The target was the mitochondrial phosphatidylglycerophosphatase GEP4.

Target sequence: MNISGTLNTLRLLYNPSLCKPSLVVPTFNDLPIPIHDSIKAVVLDKDNCIAFPHDDKIWPDYLQHWETLRSKYSNKALLIVSNTAGSNSDKDYSQAKLLEDKTGIPVLRHSTKKPGCHNEILDYFYRNKTITNPKEVAVVGDRLFTDILMANLMGSYGVWIRDGVKVSANPLSKFEKKLYNFLGF

Starting nanobody, numbered sequentially along the chain: DVQLVESGGGLVQPGGSLRLSCAASGFIFSDSGMGWFRQAPGKEREFIGAISGSGGRIYYAVSEKGRFTISRDNSKNTLYLQMNSLRPEDTAVYYCAADEYSPPWTGESDYDYWGQGTLVTVSS

Co-folded model of the target and the binder:
């Protein structure tokens, strides 16, 4: 169980706007590049965002768009944040290292799972002098209760990948889509 | 304390070979992308090549294609540069560099840690 995700999701009971994305696109290929004039750094989810679920390589249909993203947001401006690779559950960070080999960009090592790792994300970008404030970060992911909630907790630009590589059968993902429609964002 | 210590430099004749080593300590070596750079007298520091933490990605500067080989031995915390067919224009101080993350980078500003350098002189 993702304790960070559960505790932060309870905030939605009194502030449902925390799951409101700044931008919604169907897939990674639909992500505008540049994402927005203010964005200098990009956080990327892996599963059903840039890769097929549980895969460690860029989805083949996304390769050209991926290279466009890498050319626009160069060196240390791109960071993968995953609740599996680089997390406390990633023994010896073996998944993170494989993912770095496959994608060519860093995978955050973090002690708290999304949405609770936002300070570790900001510290990374501040350390590398990529940003001067959180509004310059875009968080791109397929889950409202982790990725978009995290973006809003950070004060950053949340991009929701609504459909991804594969329309999710995950009950939580289905619930997120229903909640999004109900709230009328 | 992070430390990178280059060795293996020296005087060599044109056409000769040298193997440089970079001994690393104070961090988890296998997690770090590593780079080799050099600086000739009166010139800016230039990229030679870089290798990922696992060794799975290796990049070389176009100008060094085929003559230089980068490798690493993660069990010995050591980075290597094998230089063959050396020329007088290869005379420079050679530096190793490390980043906290595995991807190899080509820019000197992308590396957090640097060694003090080892001098290679190629002359008759």
């Amino acid at each position: 169980m993702n304790i960070s995700g559960t505790l932060n999701t309870l905030r939605l009971l009194y502030n449902p706007s925390l799951c409101k994305p700044s931008l919604v696109v169907p897939t990674f290929n639909d992500l505008p590049i540049p994402i927005h004039d203010s964005i200098k750094a990009v956080v990327l989810d892996k599963d059903n965002c840039i890769a097929f679920p549980h895969d460690d390589k860029i989805w083949p249909d996304y390769l050209q768009h991926w290279e466009t993203l890498r050319s626009k947001y160069s060196n240390k401006a791109l960071l993968i944040v995953s609740n599996t690779a680089g997390s406390n559950s990633d023994k010896d960070y073996s998944q993170a290292k494989l993912l770095e080999d496959k994608t060519g960009i860093p995978v955050l090592r973090h002690s708290t799972k999304k949405p609770g790792c936002h300070n570790e994300i900001l510290d990374y970008f501040y350390r590398n002098k990529t940003i001067t404030n959180p509004k310059e970060v875009a968080v791109v992911g397929d889950r409202l209760f982790t990725d978009i909630l995290m973006a809003n907790l950070m004060g950053s630009y949340g991009v929701w990948i609504r459909d991804g590589v594969k329309v999710s059968a995950n009950p939580l993902s289905k619930f997120e889509k229903k909640l999004y429609n109900f709230l009328g964002f | 304390d992070v430390q990178l210590v280059e060795s293996g430099g020296g005087l060599v004749q044109p056409g000769g070979s040298l193997r440089l080593s970079c001994a690393a300590s104070g961090f988890i070596f296998s997690d770090s992308g590593m780079g080799w750079f050099r600086q000739a007298p009166g010139k800016e520091r230039e990229f030679i090549g870089a290798i990922s933490g696992s060794g799975g990605r290796i990049y070389y500067a176009v100008s060094e294609k085929g003559r230089f080989t980068i490798s690493r031995d993660n069990s010995k915390n050591t980075l290597y540069l094998q230089m063959n067919s050396l020329r007088p224009e290869d005379t420079a101080v050679y530096y190793c560099a490390a980043d906290e993350y595995s991807p190899p980078w080509t820019g000197e500003s992308d590396y957090d840690y640097w060694g003090q350098g080892t001098l290679v002189t190629v002359s008759s």

None of these binders was made or assayed, so every structure and every effect on binding is a computed prediction.

The first mutant, D99Y, scored about level with the starting design. Asp99, in the binder's CDR3, had formed a salt bridge with target Lys76, whereas the tyrosine rested against that lysine and hydrogen-bonded to target Tyr124. Elsewhere, binder Ser102 and Trp105 gained hydrogen bonds, but binder Glu100 lost its salt bridge to target Arg127, and binder Arg57 and Pro103 lost some packing. The gains and losses seemed to cancel, and the starting sequence remained the working design.

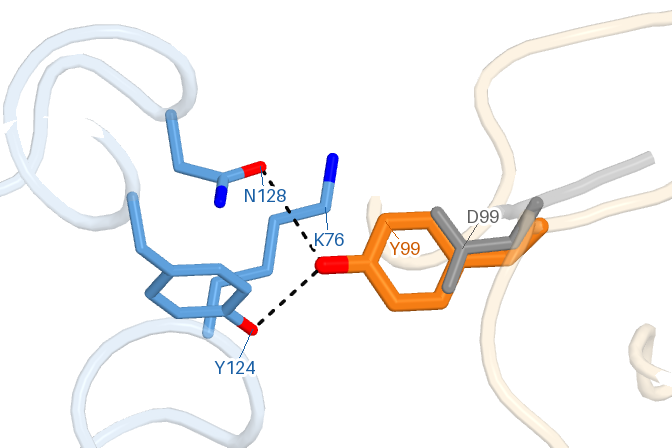
The D99Y replacement, with the old side chain in gray, the new one in orange, and target Lys76, Tyr124 and Asn128 in blue. Here and below, any dashes link polar atoms that lie close in one sampled model; the discussion ignores those that don't recur across predictions.

With S54T/R57K, both in CDR2, predicted affinity increased. Thr54 kept the hydrogen bond that serine had made to target Asp101 and added packing against that residue and target Lys97, as suits a side chain with a methyl group beside its hydroxyl. Lys57 still lay against Asp101, but it gave up the arginine's hydrogen bonds to the target backbone at Asp101 and Lys102, along with its contact with Gly104. The added packing was a plausible source of the gain, although neither replacement was tried alone. Both entered the working design.

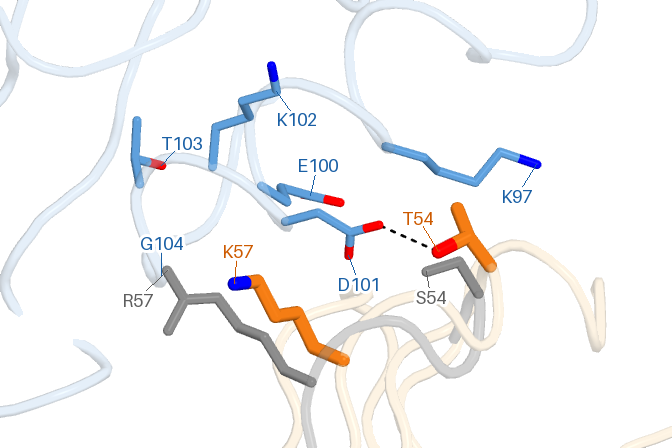
S54T/R57K beside target Lys97 and the stretch from Glu100 to Gly104.

S52N/T54S scored far below the new working design. Binder Ser52 and Thr54 had both hydrogen-bonded to the helical target residue Asp101, but the mutant could not be placed on the target with confidence, leaving no new contacts to inspect. Since Ser54 had been tolerated in the starting design, suspicion fell on Asn52, whose larger amide may not have fitted where a small hydroxyl did. The pair could not settle that question, and both replacements were dropped.

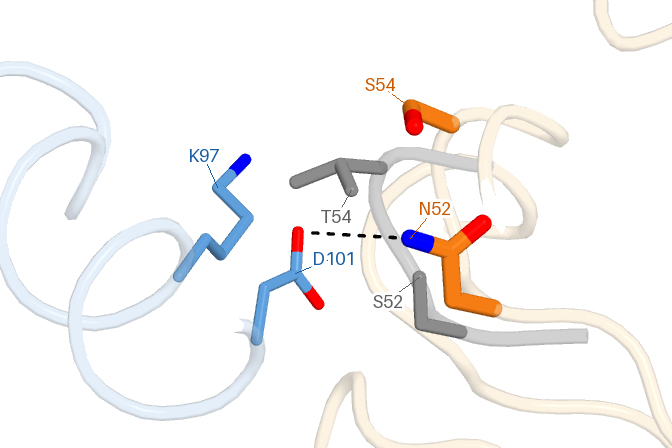
S52N/T54S with target Lys97 and Asp101.

The predicted effect of P103V, in CDR3, was positive. Proline had sat against target Glu100, Gly104, Ile105 and Pro106, and valine covered the same patch apart from Gly104. Next door, binder Ser102 shifted its packing from target Glu100 to Lys97. These contacts did not clearly explain the gain. A small branched side chain may have fitted the largely nonpolar patch better, or removing the proline ring may have let the loop settle. Val103 was carried forward.

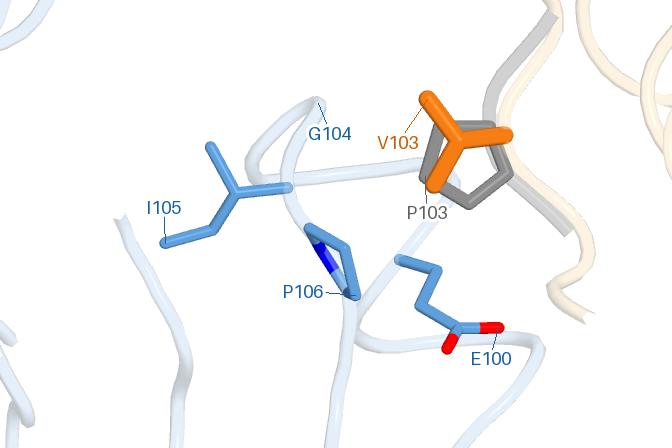
P103V among target Glu100, Gly104, Ile105 and Pro106.

W105M underperformed the working design in silico by a wide margin. The CDR3 tryptophan had lain across target loop residues Asn75, Lys76 and Pro106, and with methionine no reliable binding arrangement emerged. Both side chains are hydrophobic, but an indole ring is broad and rigid while methionine is narrow and flexible. The ring's shape probably mattered for spanning two separate segments of the target, and Trp105 stayed.

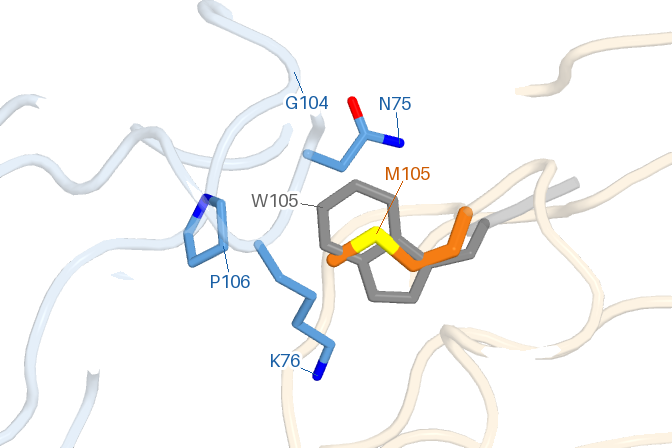
W105M with target Asn75, Lys76, Gly104 and Pro106.

D31N left predicted affinity essentially unchanged. In CDR1, Asp31 had made a salt bridge with Lys97 on a target helix, and the similarly sized but neutral asparagine made a hydrogen bond to the same residue. A charge was apparently unnecessary here, perhaps because water weakens salt bridges at a protein's surface. The working design was left as it was.

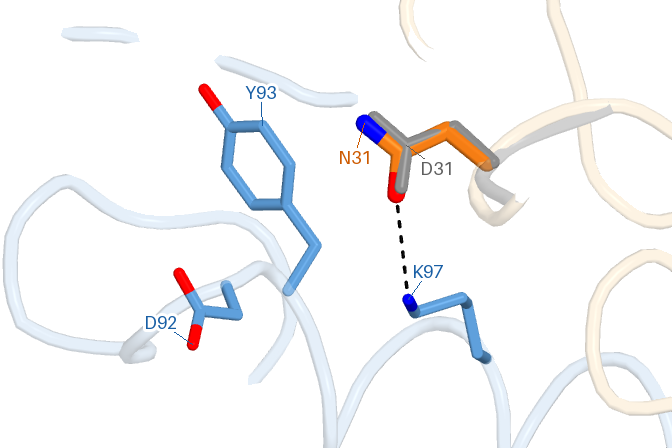
D31N near target Asp92, Tyr93 and Lys97.

The next mutant, D31N/P104A, was superior to the working design by the score. Asn31 again exchanged the salt bridge to target Lys97 for a hydrogen bond, while position 104, in CDR3, made no lasting contact with the target as either proline or alanine. Because D31N alone had been neutral in the same background, the gain pointed to P104A, acting by itself or together with Asn31. The contacts offered no explanation, but a less constrained backbone might have helped seat the flanking binder residues Val103 and Trp105. Both replacements were adopted.

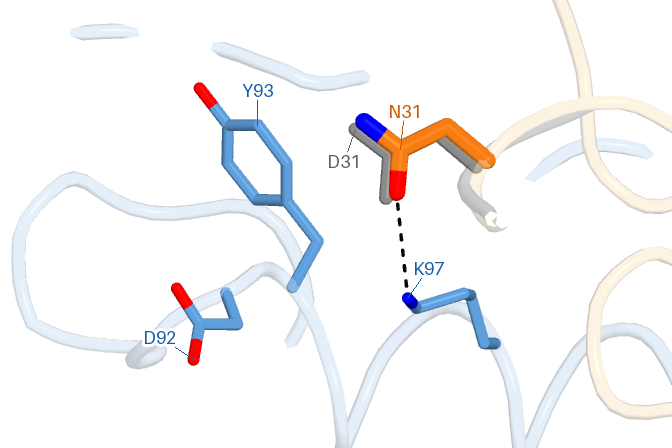
The D31N replacement of D31N/P104A, with target Asp92, Tyr93 and Lys97.

The predicted effect of I28T was neutral. Neither isoleucine nor threonine at this CDR1 position engaged the target consistently, which probably explained why a change from nonpolar to polar mattered so little. The working design kept Ile28.

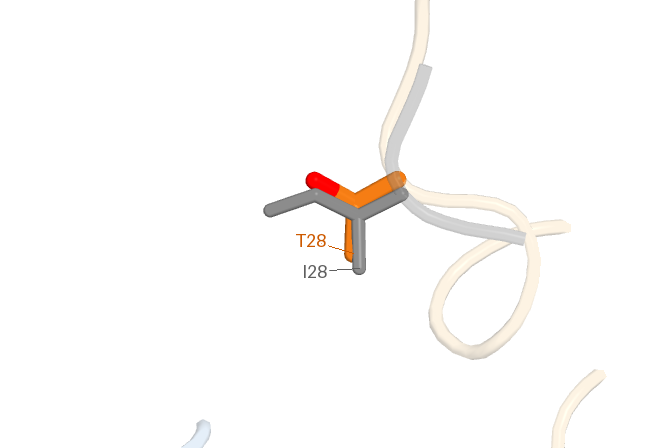
I28T, with no target residue near enough to be drawn.

Predicted affinity decreased sharply with S52D/Y101H. Binder Ser52 had hydrogen-bonded to target Asp101, and binder Tyr101, in CDR3, had nestled against target Pro106, Val107, Arg109 and Tyr124. The mutant gave no trustworthy model of the complex, and either replacement could have been responsible. Asp52 would have brought a negative charge close to a target carboxylate, while His101 offered a smaller, more polar ring to a broad packing surface. Neither was kept.

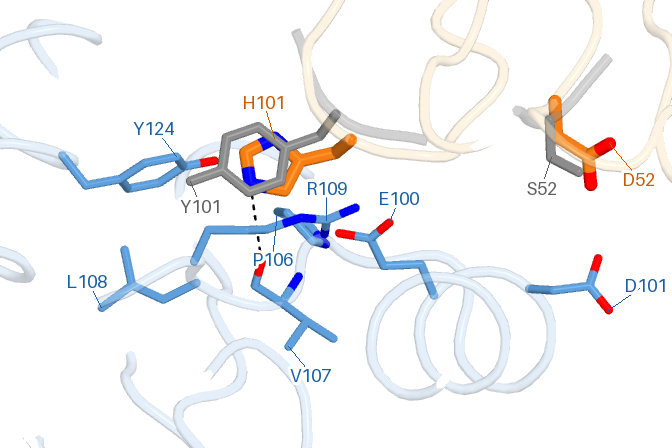
S52D/Y101H with target residues including Asp101, Pro106, Val107, Arg109 and Tyr124.

T54S/W105M was far inferior to the working design by the score. Ser54 preserved the hydrogen bond to target Asp101 but lost threonine's packing on Lys97. Met105 reached the same target residues as tryptophan, namely Asn75, Lys76 and Pro106. Binder Asp110, however, let go of target Asn75, and binder Ser102 traded its contact with target Lys97 for a hydrogen bond to target Glu100. Given its earlier result alone, methionine was the likelier cause, though Ser54 may have added to the loss. Touching the same partners need not mean fitting them equally well. The mutant was set aside.

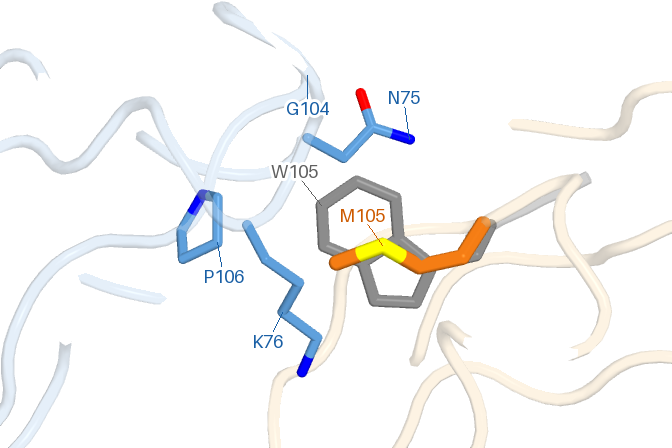
The W105M replacement of T54S/W105M, beside target Asn75, Lys76, Gly104 and Pro106.

For Y101L/D112A, the predicted effect was strongly negative. Leu101 still met target Pro106, Arg109 and Tyr124 but no longer reached Val107. Farther along CDR3, Asp112 had formed a salt bridge with target Lys76, which alanine could not replace. Binder Ser102 also left target Lys97 and gained a backbone hydrogen bond with target Glu100. An aromatic ring and a charge pair had disappeared together, so their costs could not be separated, and the working design retained both.

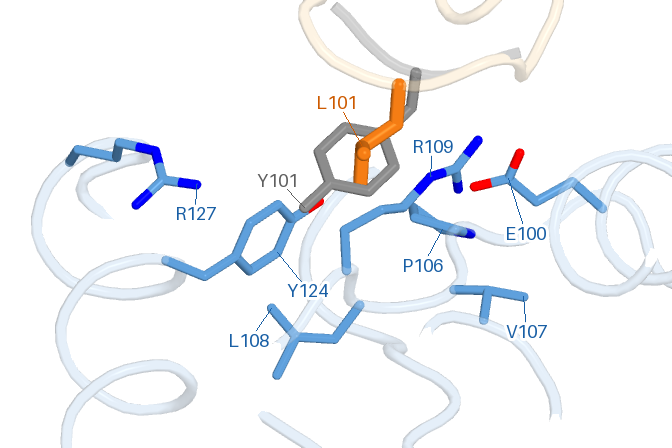
The Y101L replacement of Y101L/D112A, with target residues including Pro106, Val107, Arg109 and Tyr124.

Y101W/D112E scored far below the working design as well. Trp101 kept contact with target Pro106, Arg109 and Tyr124 but touched Leu108 in place of Val107. Glu112 lost the salt bridge to target Lys76 despite carrying the same charge as aspartate, a reminder that side-chain length matters too. Binder Ser102 again lost its packing on target Lys97. The larger ring may have fitted poorly where tyrosine sat, but its effect was not isolated, and neither replacement was taken up.

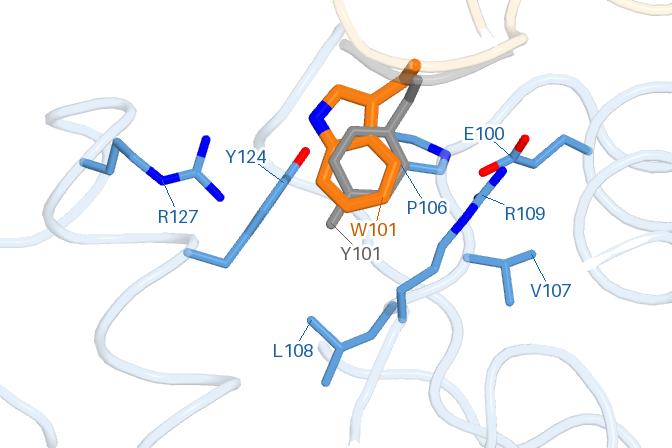
The Y101W replacement of Y101W/D112E, with target residues including Pro106 through Arg109 and Tyr124.

V103Y brought a large decrease in predicted affinity. In the working design, Val103 had been tucked against target Glu100, Gly104, Ile105 and Pro106, whereas the tyrosine mutant found no dependable position on the target. Since proline and valine had both been accommodated, the simplest inference was that this site lacked room for a long aromatic side chain. Valine was retained.

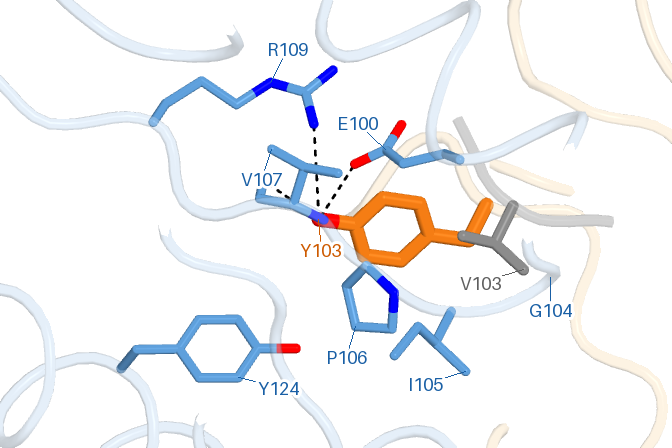
V103Y with nearby target residues, among them Glu100, Gly104, Ile105 and Pro106.

In silico, D99R/D112F performed about as well as the working design. Both salt bridges to target Lys76 vanished: Arg99 only grazed target Lys76, Tyr124 and Asn128, and Phe112 just brushed Asn128. Binder Asp110 also lost its packing on target Asn75 and its backbone hydrogen bond with Lys76. In return, binder Glu100 settled against target Tyr124, and binder Tyr101 gained contact with target Leu108 and a hydrogen bond to the backbone of Arg109.

Those new contacts may have offset the losses. The salt bridge from Asp112 thus appeared replaceable, which hinted that losing Tyr101 had been the greater problem in Y101L/D112A and Y101W/D112E. The working design kept both aspartates.

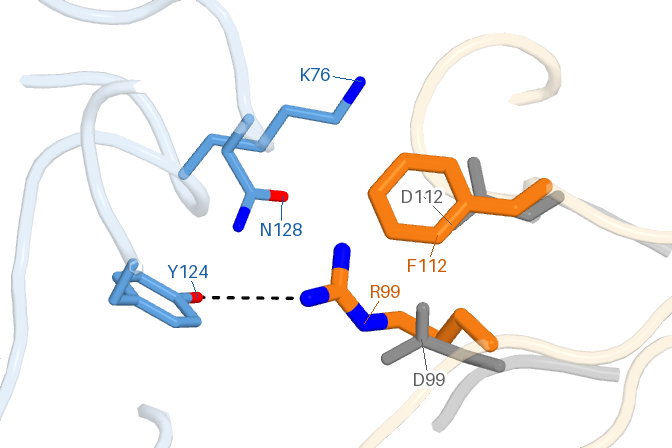
D99R/D112F with target Lys76, Tyr124 and Asn128.

S30T made no appreciable difference to predicted affinity. Ser30, in CDR1, had made only glancing contact with target Lys97, and Thr30 formed a backbone hydrogen bond with it. A new hydrogen bond often just replaces one to water, which may be why this one brought no clear benefit. Ser30 remained.

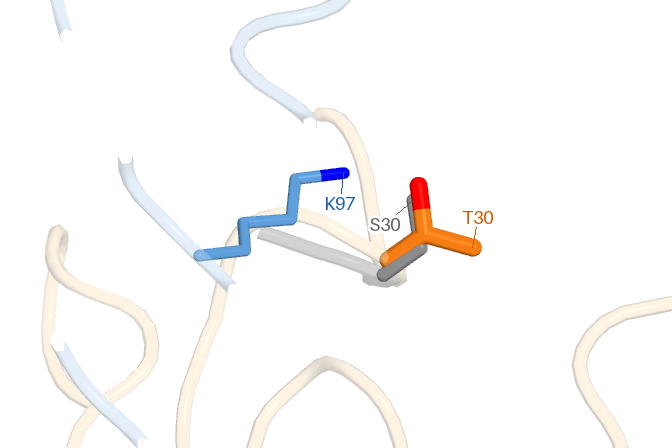
S30T next to target Lys97.

W105L underperformed the working design in silico. Leucine kept the contact with target Asn75 but lost those that tryptophan had made with Lys76 and Pro106. Together with the methionine mutants, this suggested that hydrophobicity alone was insufficient and that the position depended on the breadth of the indole ring. The replacement was rejected.

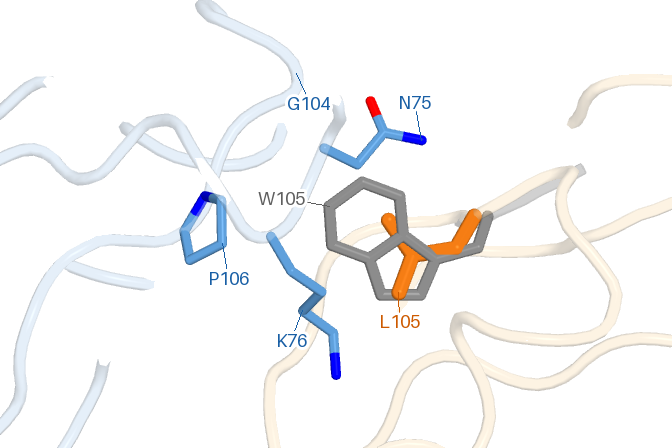
W105L with target Asn75, Lys76, Gly104 and Pro106.

The best design overall carried D31N/S54T/R57K/P103V/P104A. It scored far above the starting nanobody, and its interface was predicted with confidence.

Final sequence: DVQLVESGGGLVQPGGSLRLSCAASGFIFSNSGMGWFRQAPGKEREFIGAISGTGGKIYYAVSEKGRFTISRDNSKNTLYLQMNSLRPEDTAVYYCAADEYSVAWTGESDYDYWGQGTLVTVSS

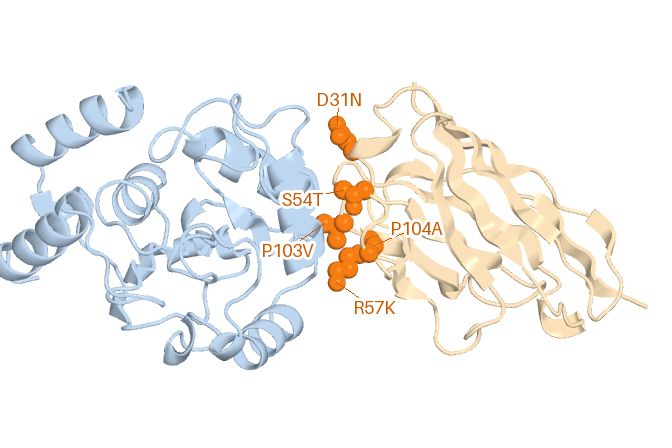
The whole final complex, with the target in pale blue, the binder in pale orange and the side chains that differ from the start as orange spheres.

Taken together, the predictions favored a binder whose CDR3 packed closely around target Pro106. That meant a broad tryptophan at 105, reaching across to target Asn75 and Lys76, a compact valine at 103, against target Glu100 and Gly104 through Pro106, and probably a tyrosine at 101, against target Val107, Arg109 and Tyr124. Alanine was preferred to proline at binder position 104, at least alongside Asn31, despite having no stable contact of its own.

On the target helix, the favored design offered small hydroxyl side chains, Ser52 and Thr54, to Asp101, with binder Lys57 packed alongside, while either aspartate or asparagine at binder position 31 suited target Lys97. Binder Asp99, Asp110 and Asp112 gathered around target Asn75 and Lys76, and binder Glu100 paired with target Arg127, although the salt bridges could be traded for other contacts at little predicted cost. The predictions argued against a narrower or smaller side chain at 105 and a bulky one at 103. Less certainly, since these were changed only alongside other positions, they also argued against replacing Ser52 or Tyr101.